# Reading a minibinder's interface with leucine carboxyl methyltransferase 1

An arginine on one of the target's helices offers its positive charge to a glutamate in the binder's tail, which also reaches two target tyrosines. The target is leucine carboxyl methyltransferase 1 from Mucorales, and the binder is a 94-residue miniprotein. Every structure here is computed, and every verdict on binding comes from a predicted score for the interface, not from a measurement.

Target sequence: MHSDYLNDPSDEAIRLTNDDATVSRLSAMQLGYFEDPFVKYFVKRPVRRMPIINRGSHIRSRALDTLVQQFLSLPGPSATSSKKQIVSLGAGFDTRYFMIKSGALDTETACLKHSLSNYFEVDFPENIVKKARIIKQRKELQDVLLQPSSSSPGNNQQEIRLEKGGTELSSFDYHLIGGDLRQWDQVVDRLVAHGLDRNAPTLFLSECVFIYLPPDSATSILKWIERTISDCAFALYEQIRPDDNFGKIMIRNLQMRNIELKGIHDYPSLHHQEQRFLNLGWDHAESVDINTLHDCFLDDQERARIAKLEIFDEMEEWRLLSEHYCVAWAYKADKYKQSFGQQFGLKHKS

Starting binder: GRVRFEDLNPEAQAVAREFADLVRNVGDDANQRANAIWDRVAFFSDDDVDALRRVAHRVAKEVAETSKISREIIYLLLLVMNGGGFFEHARPRR

The two are predicted to dock like this:
Amino acid sequence: MHSDYLNDPSDEAIRLTNDDATVSRLSAMQLGYFEDPFVKYFVKRPVRRMPIINRGSHIRSRALDTLVQQFLSLPGPSATSSKKQIVSLGAGFDTRYFMIKSGALDTETACLKHSLSNYFEVDFPENIVKKARIIKQRKELQDVLLQPSSSSPGNNQQEIRLEKGGTELSSFDYHLIGGDLRQWDQVVDRLVAHGLDRNAPTLFLSECVFIYLPPDSATSILKWIERTISDCAFALYEQIRPDDNFGKIMIRNLQMRNIELKGIHDYPSLHHQEQRFLNLGWDHAESVDINTLHDCFLDDQERARIAKLEIFDEMEEWRLLSEHYCVAWAYKADKYKQSFGQQFGLKHKS
Amino acid sequence: GRVRFEDLNPEAQAVAREFADLVRNVGDDANQRANAIWDRVAFFSDDDVDALRRVAHRVAKEVAETSKISREIIYLLLLVMNGGGFFEHARPRR
């Protein structure tokens, strides 16, 4: 049994990247790349980012939001199929829960909130305390947590509870959990205490999170999901390609900031990002770099729309940077095998 | 719409000159010099940063076309203009 506290000098630097990511999302939203009526509550001082950063924020968000929309829309095997769960690992100040519940993420054919039973977020306790405080200070955020699902009548819809010294929050279907992903067994205990159902279809998200974990820790999480959750999916976004000249500079600069990409050498390519799931028994995995997502997966109309939002001269910078990030997705299915095979995954448009 | 060097305010012109010198004379202190430039750029308005990036991009492209270290020059541009230069790790401006 391994229960010691690992003092990683990069933990504080990684925690602080939450603020940077949130500012970048607001920049892209304010410039018209996408709509997000909630991100403003999590940013103290707005800053306009460079065009390549805003484009990256857009492609990243669209890719992961599409996978979430597809997952929540998967038809069940029967009329009594369970509602679905989402577990966001290292979620920081992500607003996706609020986007789902408000209808901002709905498609023309789906009202996503009716498919969601529980949304869990796991992050460092310090980040959870901050997020919970912001939620408790903003009626606009609280109102989302207090809205009942129209298909889930209950008498607990009007309660937001803080626990464990403010490092946990729970409501009807939203759960914040302070924990350390390197101590996955402890995180699982809290997920189960918050109502994680092993038999409900569950999507796990790692949006630039697994890259910071020791590879054995990330592998342990993926093994546990595959072994434990009957119908599961995973989507991640993280850096790749450490060994070219640009990648070497990327790693060196992050090391100077006390940030280590612990997983990048174990999973350096699109192929390795797929194999990390397949080698553990997942049924399907795919990965695509951000440059290819922009050029080949985005609709021509949307690509044309975002090209008009800013003067964009930095094509070489964009290509180099965006080739060093990927989105990967995977599933392991039992009851939802046909649904996943037909409807889950980003699609090449050319 | 091309932003010219002379369209920059005087402080942004000074930064553009220092960046041009940096990328033409890359040495062991290149990252330190780039961070020092970012410390100055961090206080610029969004419009002044936008104008500067247009000029600095052109300088970096011109130097990179004839350089054996073109990838490093592009990274130095990202460092001076965005404070660290990757999607998730851009420093906030002060």

Each mutant is built on the reference, the best design so far, and is compared with it.

## Helix 3 and target Glu314

Binder Arg53 forms a salt bridge with target Glu314, rests against Pro51 and hydrogen-bonds to the backbone of Ile311. What does Arg53→Trp do?

Prediction: Predicted affinity is lower, and the reference stands. The tryptophan lies against target Met50 and Glu314 and hydrogen-bonds to the latter, but a neutral ring probably cannot replace the charge pair.

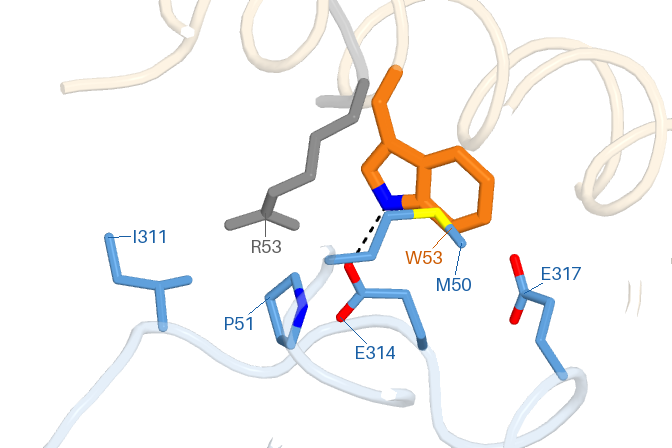
Arg53→Trp near target Met50, Pro51, Ile311 and Glu314, with the old side chain gray, the new one orange and target residues blue. Only one of the repeated predictions is pictured each time, with dashes for its possible hydrogen bonds; the description keeps to bonds found in a majority of the models.

How does a small polar side chain, Arg53→Asn, fare among the same neighbours?

Prediction: This mutant is far inferior by the score and is dropped. It cannot be placed reliably on the target. Together, the two results suggest that arginine's charge and reach matter here.

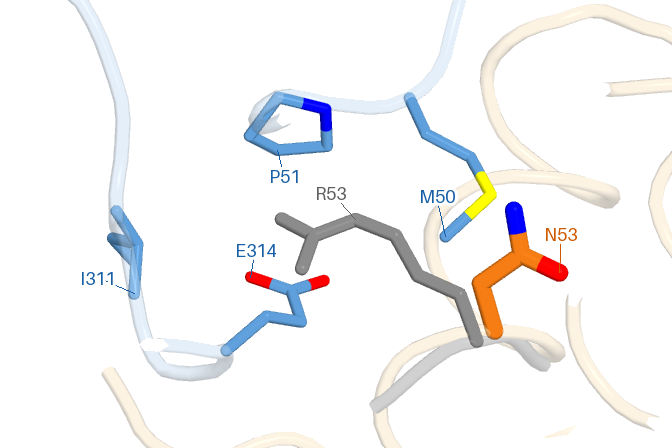
Arg53→Asn with target Met50, Pro51, Ile311 and Glu314.

## The middle of helix 4

Binder Tyr75 touches target Ile249 and hydrogen-bonds to Asn253. What happens when Tyr75→Phe removes its hydroxyl?

Prediction: The change is predicted to be tolerated, with no clear gain, so tyrosine stays. The ring now lies against target Glu316 and Glu317, contacts that may offset the lost ones.

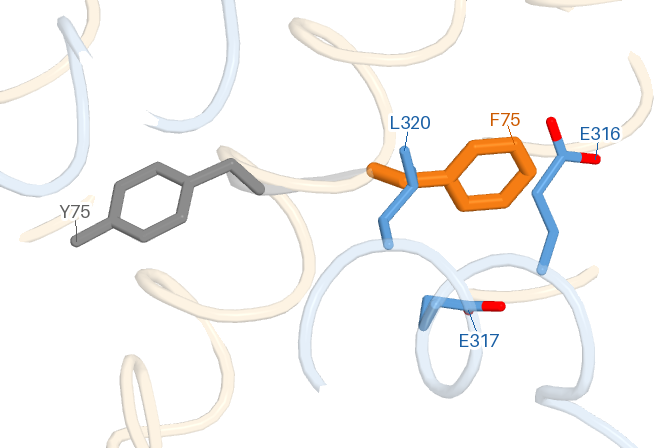
Tyr75→Phe near target Glu316, Glu317 and Leu320, with the old binder laid onto the new pose.

Next door, binder Ile74 leans on target Glu317 and Leu320. What follows from Ile74→Glu?

Prediction: Predicted affinity is far lower, and isoleucine is kept. No dependable arrangement of the complex emerges. A likely cause is the loss of a hydrophobic contact combined with repulsion from target Glu317.

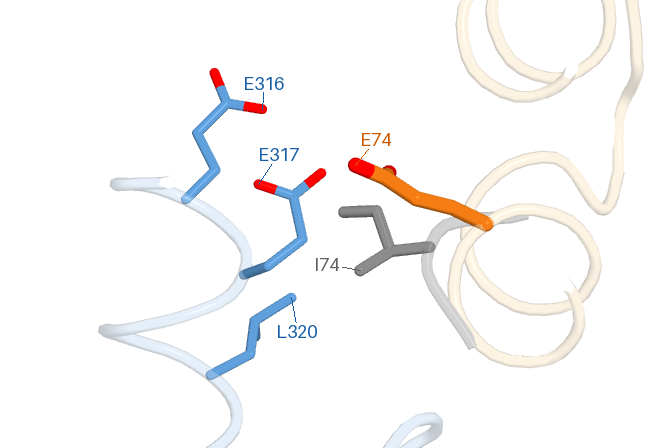
Ile74→Glu with target Glu316, Glu317 and Leu320.

## Around target Met50 and Met250

Binder Phe86, in the tail loop, contacts target Met250 and Leu254, while Ile37 in binder helix 2 has no lasting contact with the target. What comes of pairing Ile37→Leu with Phe86→Gly?

Prediction: The pair is superior by the score and becomes the reference. Leu37 also lacks a steady target partner, and Gly86 only grazes target Ile53, Leu321 and Tyr325. The contacts do not explain the gain, and neither change is tested alone.

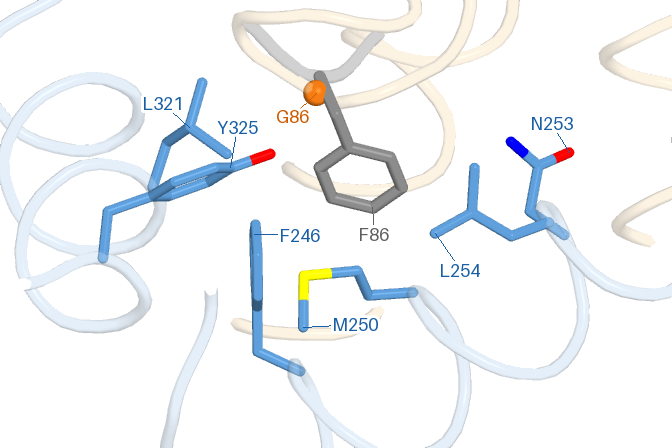
Phe86→Gly with target Met250, Leu254, Leu321 and Tyr325.

At the end of helix 4, binder Asn82 sits against target Met50. How does Asn82→Leu compare?

Prediction: Predicted affinity is higher, and the change is carried forward. Leu82 keeps the contact, binder Leu79 joins it there, and binder Leu76 reaches target Met250. A hydrocarbon side chain probably suits methionine better than an amide does.

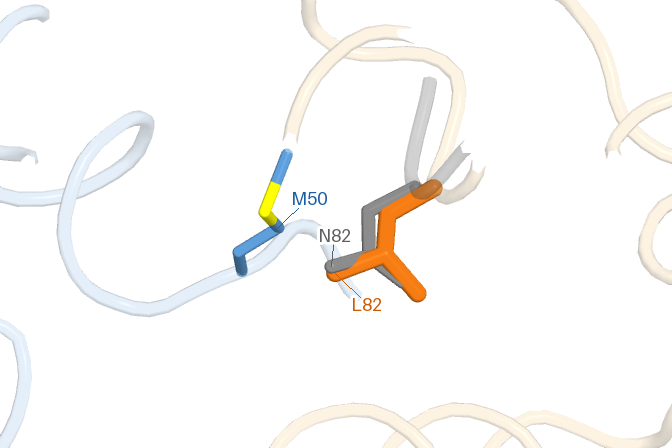
Asn82→Leu beside target Met50.

Leu76 on binder helix 4 now touches target Phe246, Ile249 and Met250. What does this patch make of Leu76→Tyr?

Prediction: The mutant is far superior by the score and takes over as the reference. Tyr76 keeps all three neighbours and adds a hydrogen bond to target Asn253. Its ring seems to cover the hydrophobic patch while its hydroxyl suits the polar edge.

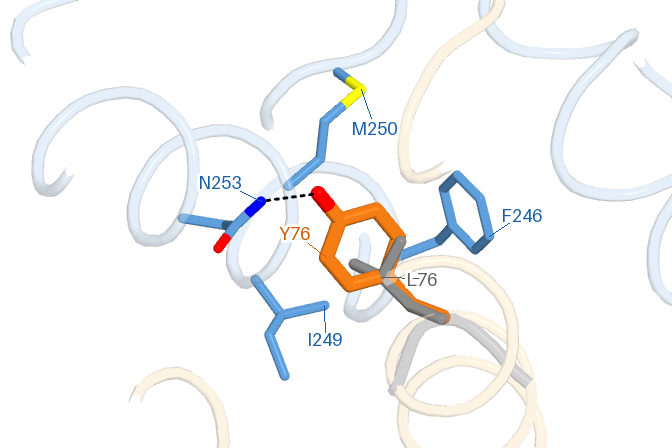
Leu76→Tyr among target Phe246, Ile249, Met250 and Asn253.

On binder helix 2, Asn31 meets target Ile249, Asn253 and Met256. On helix 3, Asp50 brushes target Arg48, and on helix 4, Leu79 contacts target Ile52, Phe246, Glu317 and Leu321. What if all three grow, through Asn31→Phe, Asp50→Glu and Leu79→Tyr?

Prediction: The combination is predicted to be damaging and is set aside. Phe31 trades target Asn253 for Arg252, Glu50 remains peripheral, and Tyr79 exchanges target Phe246 and Glu317 for Met50 and Ile53. Other binder residues lose polar bonds to target Asn253 and Arg48. The added bulk may shift the binder, but no single change can be blamed.

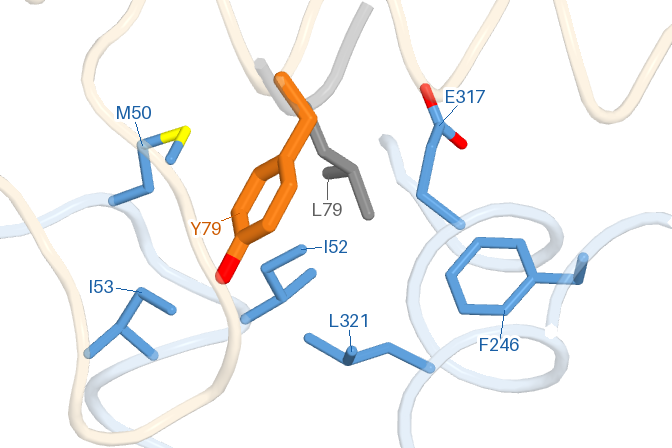
Leu79→Tyr with target Met50, Ile52, Ile53, Phe246, Glu317 and Leu321.

## The tail loop

Binder Arg91 lies against the like-charged target Arg257, and its backbone hydrogen-bonds to target Arg49. What is the effect of Arg91→Gln?

Prediction: Predicted affinity is about the same, so the reference is unchanged. Gln91 still touches Arg257, but the backbone bond is absent and binder Arg93 leaves target Val47. These losses may cancel any relief from repulsion.

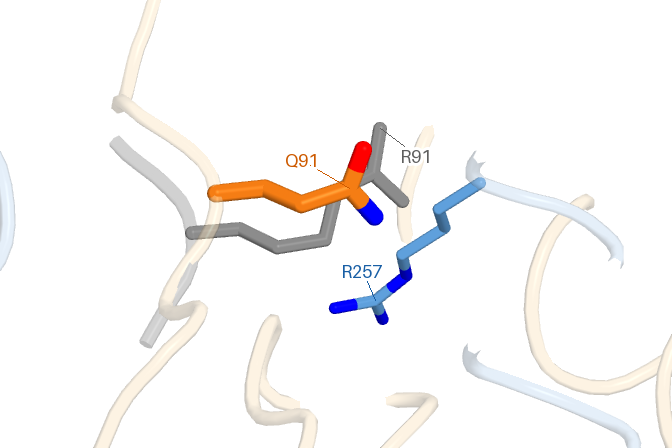
Arg91→Gln beside target Arg257.

Binder Gly84 skims target Met50, Ile53 and Leu321. Binder His89 hydrogen-bonds to target Tyr212 and Arg257 and touches Leu254 and Ile259, while binder Asn31 still meets target Ile249, Asn253 and Met256. Where do Asn31→Leu, Gly84→Leu and His89→Asn lead?

Prediction: Together they are predicted to be advantageous, and all three enter the reference. Leu31 adds target Arg252 to its position's contacts, and Leu84 settles against target Met50 and Ile53. Asn89 keeps the histidine's partners and gains a backbone hydrogen bond to target Asp20. Fuller packing and the extra bond may both help, though their shares cannot be separated.

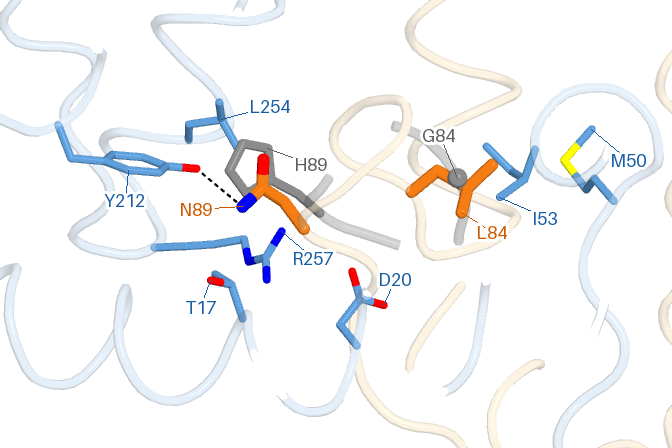
His89→Asn and Gly84→Leu with target Asp20, Met50, Ile53, Tyr212, Leu254 and Arg257.

Binder Ala90 also bonds to target Asp20 through its backbone. How does the interface respond to Ala90→His?

Prediction: The mutant is roughly level by the score, and alanine stays. His90 retains the bond and rests against target Asp20, Arg49 and Ile53. The backbone, common to both residues, may be what counts.

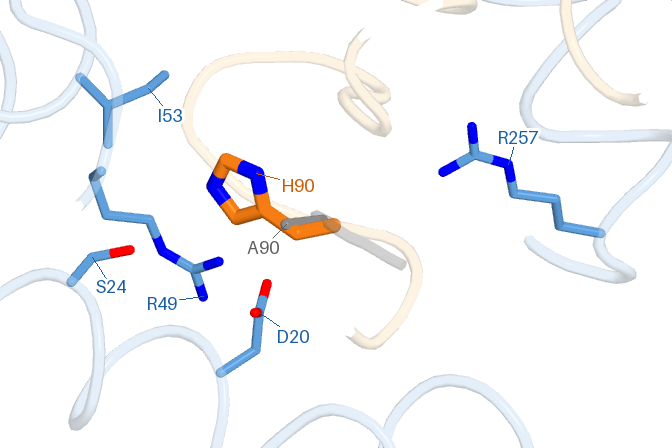
Ala90→His near target Asp20, Arg49 and Ile53.

Binder Phe87 nestles among target Ile53, Gly56, Ile290, Trp318, Leu321, Ser322 and Tyr325, while binder Asp50 only brushes target Arg48. What results from Asp50→Glu with Phe87→Gly?

Prediction: Predicted affinity is lower, and neither change is kept. Glu50 hardly reaches Arg48, Gly87 makes only glancing contacts, and binder Asn89 and Ala90 lose their bonds to target Asp20. The emptied pocket is the likelier cause, although Asp50→Glu is never tested alone.

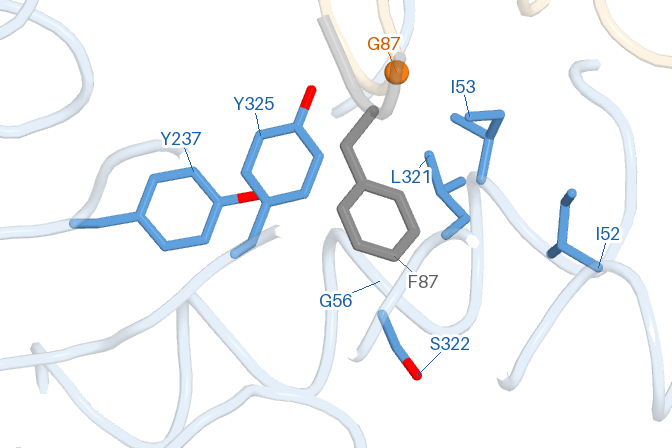
Phe87→Gly among target Ile53, Gly56, Leu321, Ser322 and Tyr325.

## Helix 3 and target Arg48

Binder Asp47 forms a salt bridge with Arg48 in a target loop. What does Asp47→Tyr bring?

Prediction: The score is about unchanged, and the change is not adopted. Tyr47 finds no steady partner, and binder Asp46 also lets go of Arg48, which suggests that these contacts contribute little overall.

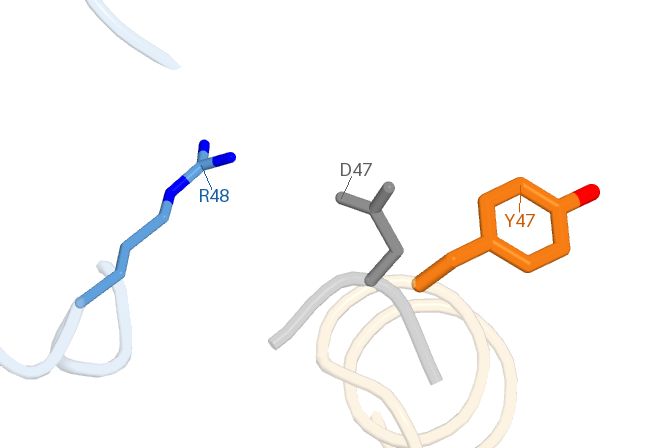
Asp47→Tyr beside target Arg48.

## The whole interface

The best design carries Asn31→Leu, Ile37→Leu, Leu76→Tyr, Asn82→Leu, Gly84→Leu, Phe86→Gly and His89→Asn. Its predicted affinity is far higher than the starting binder's, and its interface is modelled with confidence.

Final binder: GRVRFEDLNPEAQAVAREFADLVRNVGDDALQRANALWDRVAFFSDDDVDALRRVAHRVAKEVAETSKISREIIYYLLLVMLGLGGFENARPRR

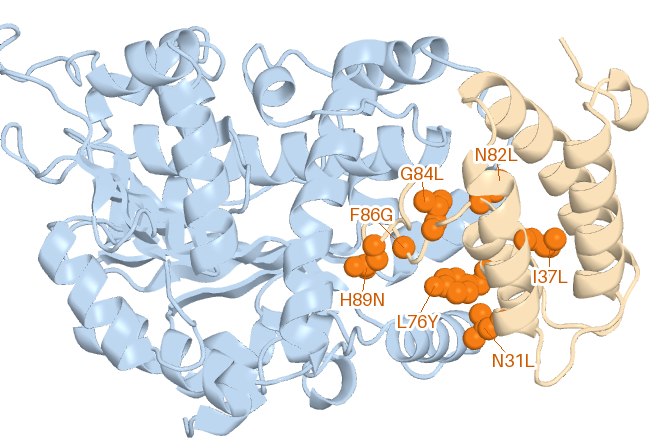
The final complex, with the target pale blue, the binder pale orange and side chains that differ from the start as orange spheres.

What does this target want? The predictions most clearly favor three binder residues: Tyr76 on the hydrophobic patch beside target Asn253, Leu82 against target Met50, and Arg53 paired with target Glu314. On the less direct evidence of combined changes, they favor leucines at binder positions 31 and 84, asparagine at 89 and a pocket-filling ring at 87. Binder Glu88 pairs with target Arg60, the arginine of the opening, but its importance is untested.

The predictions disfavor trading binder Arg53 for a neutral residue, placing an acid at position 74, and enlarging positions 31, 50 and 79 together. They are largely indifferent to the changes tried at binder positions 47, 75, 90 and 91.